Mutating a nanobody against nucleoid-associated protein ADM99_04820

The target, nucleoid-associated protein ADM99_04820 from Chloroflexota: MAKGFNRPMGMGGGMGGGGMMSQFKKLQEQMEAAQARLTEMTVTSSVGGGAVQVTMTGDQRCKSVIIDPELLKDADADMLQDLILSAVNQALDKSRDLTSQEMGPLASGLPF

The starting nanobody, numbered sequentially along its chain: EVKLVESGGGLVQPGGSLRLSCAASGFDFGFFSMGWYRQTPGKQRDLVADILSTGTTDYGDSVKGRFTISRDNTKNTVYLQMNSLKPEDTAVYYCARETIGDGYDDIYWGQGTQVTVSS

This is the structural model for those sequences.
């Protein structure tokens, strides 16, 4: 973990400089913790009335695909392909929204 | 401190239209998913529609093709346009701020607005 080592030379000494460096480090730690949580948090898409479900992490790693066996009894490759495509894209949308929810407020507080 | 205030409910004839509005405050609206739910007496609240922060929408089967959810992030407002209303749509409609993620139970509710579809 960086400890303020390599502080820019142009920053003021005294309390202001040290305080800004401490706040920046704290925000960095919060963002790193949020990113770590995202790798463990999941979202699940469900399409075709539950016939296809995709579970994905907040960092967009697919964890499972579940297909209702009843769908396979009447299987049409085109229908199955459409449902999987829809489920994957829905899961990707939810994963991005999870990131917005978890990271957005933190990022909005950054000094720019 | 999350505050959701619904408006636009009322009495309407079958086949009619209504537009519900929900004014949101107390949070960074644009980063969160929003939804509309409805409840009849003695029953659970059912999802009507939701809209992700990215704009992606989903609808309950009974309202697909008739209802449209939308949002205006500059006004912190979510809308539900209800067309071709049926008596079965009679319910209290609630605005909700949803929490995205499996295992999350925190939904923040408005007070609700009554929609009555009656001949």
């Amino acid at each position: 973990m960086a400890k303020g080592f390599n502080r820019p030379m142009g920053m003021g000494g005294g309390m202001g400089g040290g305080g800004m460096m401490s706040q920046f480090k704290k925000l960095q730690e919060q963002m790193e913790a949020a990113q770590a949580r995202l790798t463990e948090m999941t979202v699940t898409s469900s399409v075709g009335g539950g016939a296809v479900q995709v579970t994905m992490t907040g960092d967009q790693r697919c964890k499972s695909v579940i297909i209702d066996p009843e769908l396979l009894k009447d299987a049409d490759a085109d229908m199955l392909q459409d449902l999987i495509l829809s489920a994957v894209n829905q899961a990707l949308d939810k994963s991005r929204d999870l990131t917005s929810q978890e990271m957005g407020p933190l990022a909005s507080g950054l000094p720019f | 401190e999350v505050k959701l205030v619904e408006s636009g409910g009322g009495l309407v004839q079958p086949g009619g239209s209504l537009r519900l509005s929900c004014a949101a405050s107390g949070f960074d609206f644009g980063f969160f998913s929003m939804g509309w739910y409805r409840q009849t007496p003695g029953k659970q609240r059912d999802l009507v529609a939701d809209i992700l922060s990215t704009g992606t929408t989903d609808y309950g089967d009974s309202v697909k093709g008739r209802f449209t959810i939308s949002r205006d992030n500059t006004k912190n407002t979510v809308y539900l346009q209800m067309n071709s209303l049926k008596p079965e749509d009679t319910a209290v409609y609630y605005c909700a701020r949803e929490t995205i993620g499996d295992g999350y139970d925190d939904i923040y509710w408005g007070q609700g607005t009554q929609v009555t579809v009656s001949s």

All structures and binding effects described here were computed, not measured.

Trial 1. The predicted call for serine 53 to arginine with isoleucine 100 to leucine: binding was down. In the starting binder, Ser53 in CDR2 hydrogen-bonded to target Asp97 and Ser100, while Ile100 in CDR3 lay against target Asp97 and Leu98. The variant could not be placed reliably. Arginine may have been too bulky, but neither mutation was tested alone. The starting design remained the baseline.

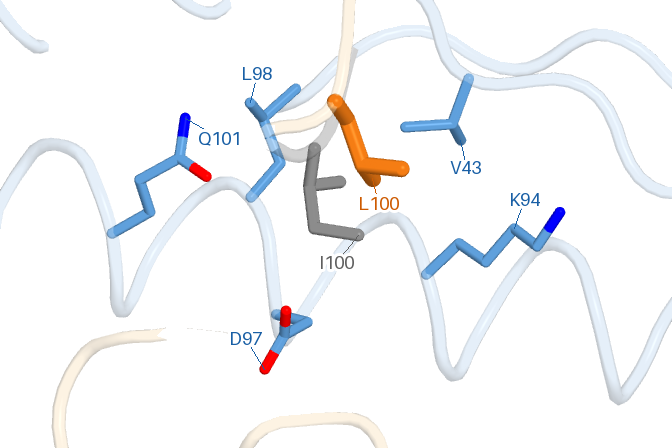
Isoleucine 100 to leucine, overlaid on the baseline pose, with the old side chain gray, the new one orange and target residues including Asp97, Leu98 and Gln101 blue. Dashes in these pictures mark polar contacts in a single prediction; only those that persist from model to model count as bonds in the text.

Trial 2. Relative to the baseline, phenylalanine 32 to leucine made the predicted interaction weaker. This CDR1 ring had rested on target Gln101 and Pro105, and the variant's position was uncertain. Aromatic rings often stack well against proline, which a smaller, branched leucine probably could not match.

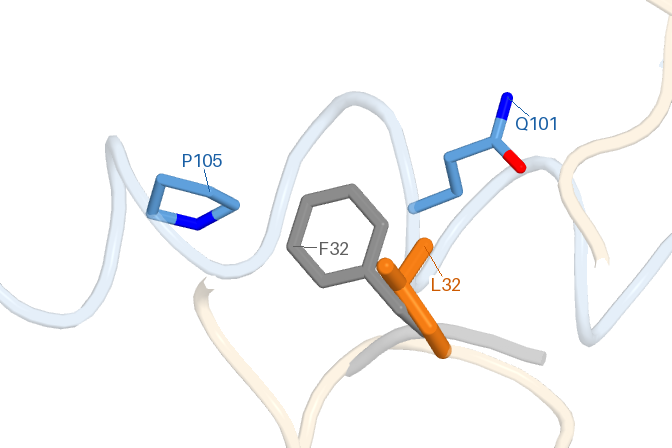
Phenylalanine 32 to leucine beside target Gln101 and Pro105.

Trial 3. For phenylalanine 32 to leucine with isoleucine 100 to valine, the direction of computed binding was downward. Both mutations shrank side chains that met the target helix, and no dependable complex emerged. Leucine 32 had already been unfavorable alone, so valine's share was unknown.

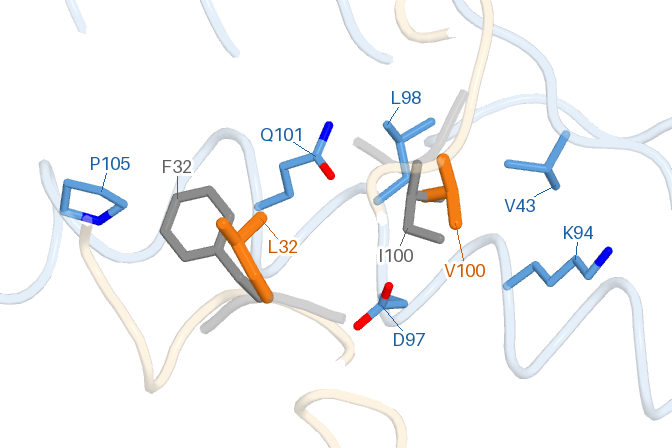
Phenylalanine 32 to leucine and isoleucine 100 to valine near target Leu98, Gln101 and Pro105.

Trial 4. My read on serine 33 to alanine was a large gain in predicted affinity. Ser33 in CDR1 had hydrogen-bonded to target Asp97, which alanine only grazed. Losing a bond did not by itself explain the gain. Burying a hydroxyl costs its bonds to water, and perhaps this one had not repaid that cost. Ala33 entered the baseline.

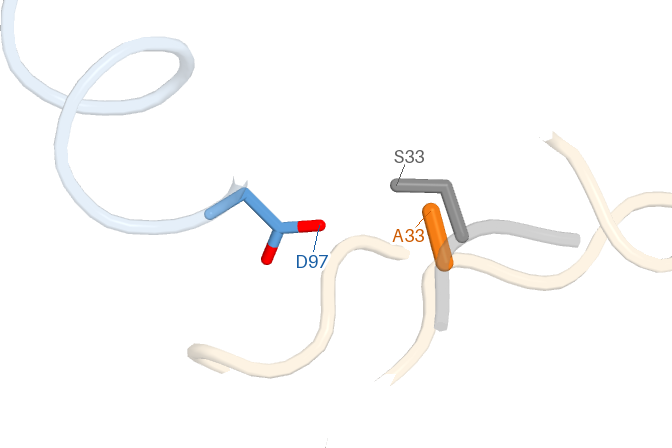
Serine 33 to alanine beside target Asp97.

Trial 5. The call for glutamate 98 to isoleucine: modelled binding was up. Both versions of this CDR3 residue merely brushed target Gln101, so the contacts offered no explanation. Removing a negative charge may have helped against a helix bearing target Asp93 and Asp97. Ile98 was carried forward.

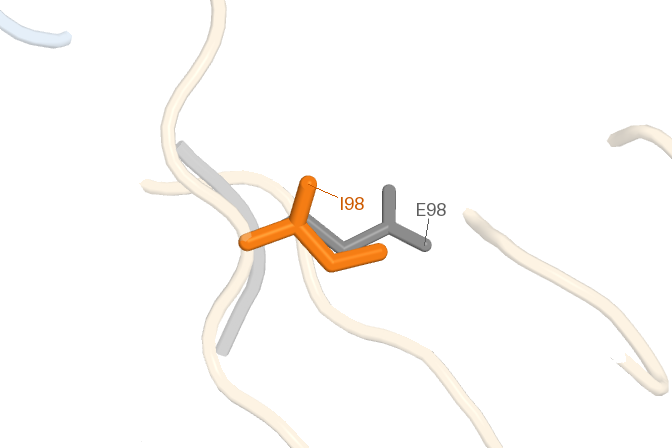
Glutamate 98 to isoleucine, with no target residue close enough to draw.

Trial 6. Compared with the baseline, isoleucine 100 to valine with aspartate 102 to tryptophan made the computed interaction far weaker. Valine kept the contacts with target Leu98 and Gln101. Asp102 in CDR3 had gripped a target strand, hydrogen-bonding to Thr42 and Thr44 and lying against Val43. Tryptophan exchanged these for contacts with target Met41 and Glu102, and binder Tyr104 lost its hold on Met41. The lost strand contacts seemed the likelier cause, although neither mutation was isolated.

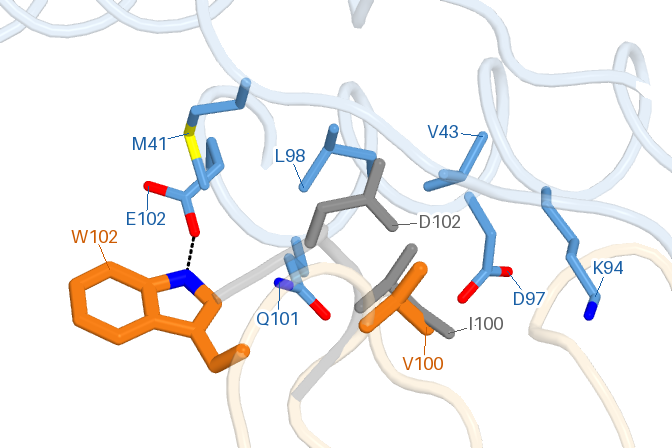
Aspartate 102 to tryptophan and isoleucine 100 to valine near target Met41, Leu98 and Glu102, with the old binder overlaid on the new pose.

Trial 7. For aspartate 28 to serine with serine 53 to threonine, predicted binding moved upward. Asp28 in CDR1 had hydrogen-bonded to target Ser108, whereas serine lay against target Leu110 and bonded to the backbone of Pro111. Binder Thr53 gave up the bond to target Ser100 but kept those to Asp97 and added packing there, plausibly through its extra methyl group. Either mutation could have been responsible, and both joined the baseline.

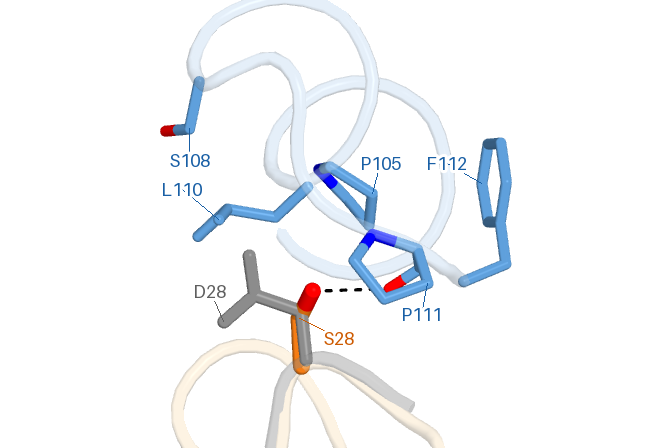
Aspartate 28 to serine near target Ser108, Leu110 and Pro111.

Trial 8. I read phenylalanine 31 to leucine with aspartate 102 to asparagine as a large loss in expected affinity. Phe31 in CDR1 had covered target Gly104, Pro105 and Ser108, while its backbone bonded to Ser100 and Gln101. The variant had no trustworthy placement. Losing the ring, altering the hydrogen bonding at the strand, or both could have been to blame.

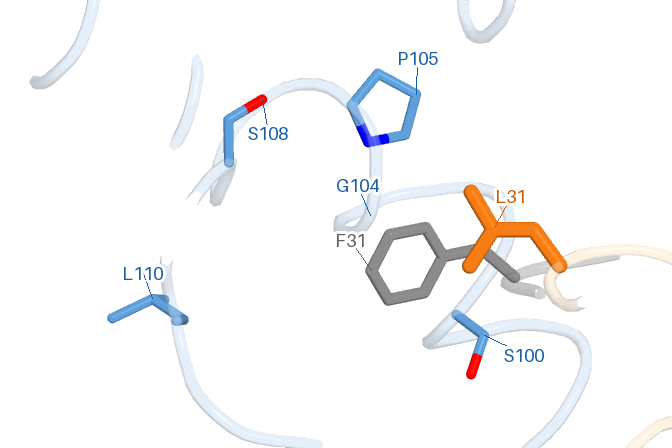
Phenylalanine 31 to leucine near target Gly104, Pro105 and Ser108.

Trial 9. The call for phenylalanine 31 to tyrosine with threonine 53 to aspartate: computed binding was sharply down. How this variant sat on the target was unresolved. Tyrosine preserved the ring, while aspartate put a negative charge where threonine had bonded to target Asp97. Repulsion was plausible, but this pair alone could not establish it.

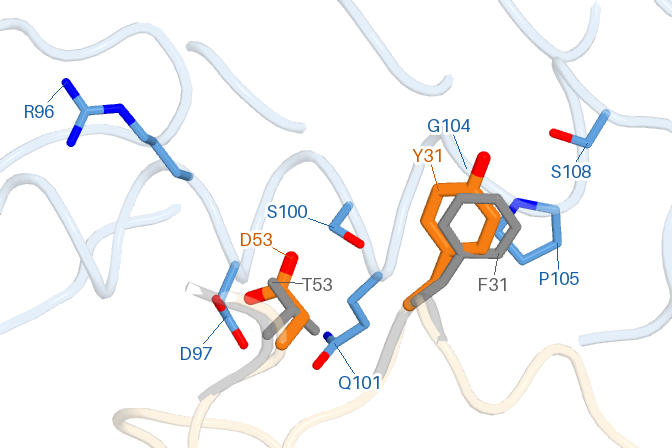
Phenylalanine 31 to tyrosine and threonine 53 to aspartate, overlaid on the baseline pose near target Asp97, Ser100 and Pro105.

Trial 10. Relative to the baseline, isoleucine 98 to leucine made the modelled interaction neither stronger nor weaker. Each only skimmed target Gln101, suggesting that the exact branching of this nonpolar side chain mattered little. The binder kept Ile98.

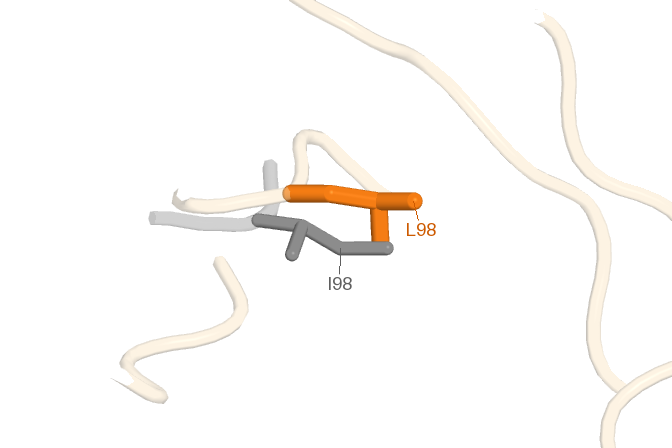
Isoleucine 98 to leucine, with no target residue near enough to show.

Trial 11. For glycine 101 to serine, the direction of predicted binding was steeply downward. Gly101 in CDR3 had lightly touched target Thr42, Val43 and Leu98, and serine made no lasting contact. Neighboring Asp102 lost its packing against the strand and its backbone pairing with target Thr42. It gained a different bond to that backbone, and binder Ile100 gained contact with target Asp97. The loop probably needed glycine's small size or flexibility to seat Asp102.

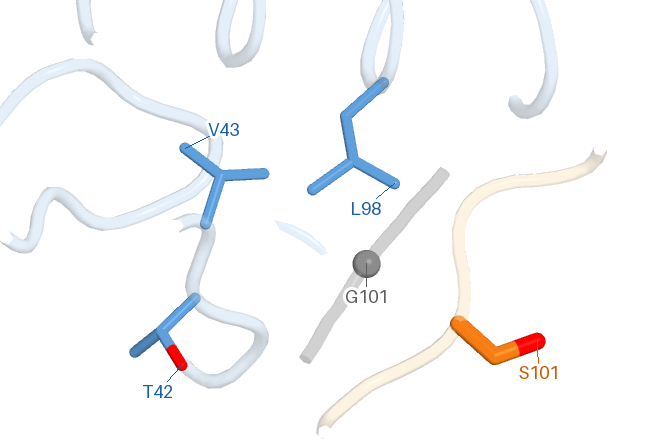
Glycine 101 to serine beside target Thr42, Val43 and Leu98.

Trial 12. My read on arginine 97 to isoleucine was a large drop in predicted affinity. Binder Arg97 had made only glancing contact with target Phe112, and the variant could not be positioned with confidence. So slight a contact did not explain the drop, though arginine may have supported the shape of CDR3.

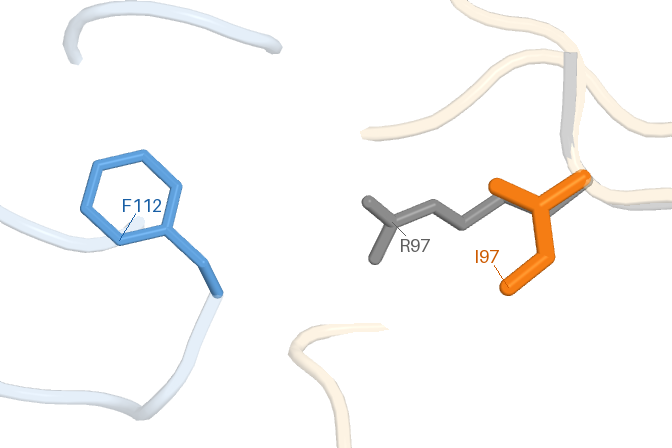
Arginine 97 to isoleucine, overlaid on the baseline pose near target Phe112.

Trial 13. The call for serine 28 to arginine with aspartate 102 to proline: expected binding was far lower. No reliable arrangement was found. Arginine may have crowded the target loop at Leu110 and Pro111, while proline lacks both aspartate's carboxylate and a backbone hydrogen to offer the strand. Their effects could not be separated.

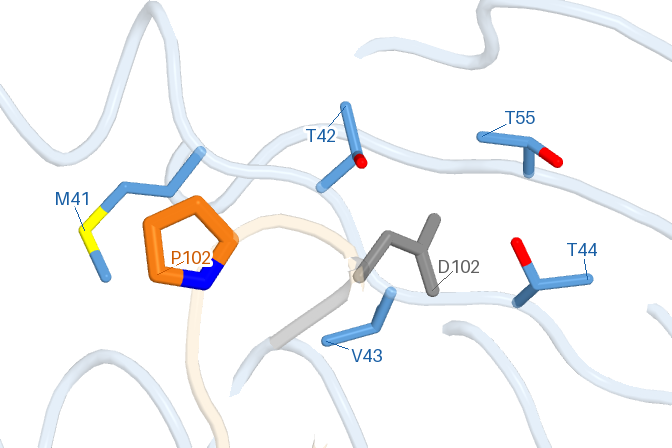
Aspartate 102 to proline near target Thr42, Val43 and Thr44.

Trial 14. Against the baseline, threonine 53 to alanine made the predicted interaction much weaker. The variant's placement was uncertain, but alanine lacked the hydroxyl that had bonded to target Asp97. A hydroxyl facing that aspartate therefore appeared valuable at binder position 53, although it had been dispensable at 33.

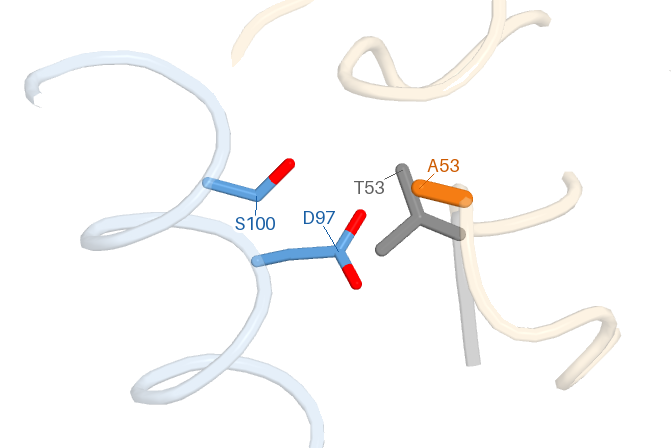
Threonine 53 to alanine, overlaid on the baseline pose beside target Asp97 and Ser100.

Trial 15. For phenylalanine 31 to methionine, computed binding moved strongly downward. Methionine kept the contacts with target Ser100 and Gly104 but lost those with Gln101, Pro105 and Ser108. Binder Ser28 also let go of target Leu110 and Pro111, suggesting that the rigid ring had helped position the rest of CDR1.

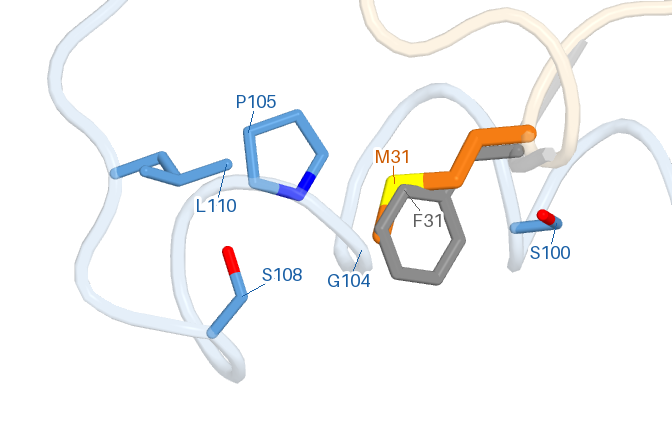
Phenylalanine 31 to methionine near target Gly104, Pro105 and Ser108.

Trial 16. I read phenylalanine 31 to tyrosine as probably no real difference in predicted affinity. Tyrosine reproduced the ring's packing and the backbone bonds, which pointed to binder Asp53 as the likely problem in trial 9. Phe31 stayed.

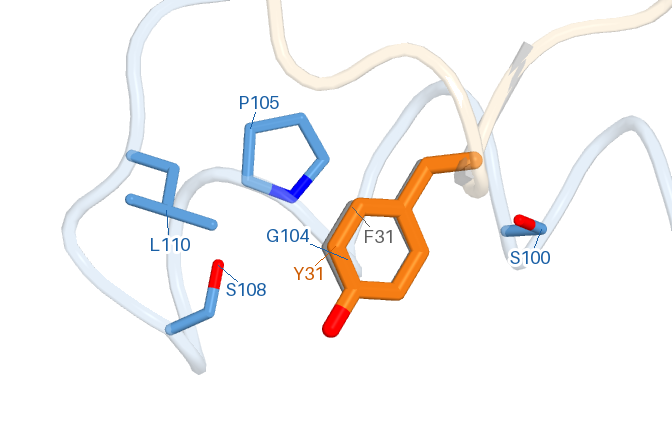
Phenylalanine 31 to tyrosine near target Gly104, Pro105 and Ser108.

The best design was the baseline set in trial 7, predicted to bind far better than the start. It combined aspartate 28 to serine, serine 33 to alanine, serine 53 to threonine and glutamate 98 to isoleucine, and its interface was modelled with confidence.

The final sequence: EVKLVESGGGLVQPGGSLRLSCAASGFSFGFFAMGWYRQTPGKQRDLVADILTTGTTDYGDSVKGRFTISRDNTKNTVYLQMNSLKPEDTAVYYCARITIGDGYDDIYWGQGTQVTVSS

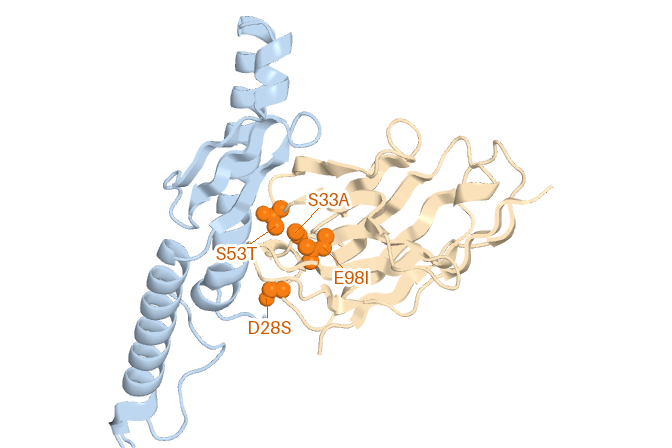
The final complex, with the target pale blue, the binder pale orange and the mutated side chains as orange spheres.

In CDR1, the predictions favored aromatic rings around target Pro105: phenylalanine or tyrosine at binder position 31, and phenylalanine at 32. They preferred alanine to serine at 33. In CDR2 they favored a small hydroxyl-bearing residue at 53 facing target Asp97, with Thr53 gaining as a pair with Ser28. Binder Leu52, Thr54 and Thr56 met target Asp93 but were never varied.

In CDR3, the predictions favored isoleucine or leucine at 98 and keeping Arg97 and Gly101. Binder Ile100 and Tyr104 supplied nonpolar packing, and Asp102 bonded to the target strand. Every variant replacing Ile100 or Asp102 fared worse, though always alongside another mutation. The changes to avoid were removing either CDR1 ring, putting alanine or probably a charged residue at 53, and disturbing the loop that held Asp102 against the strand.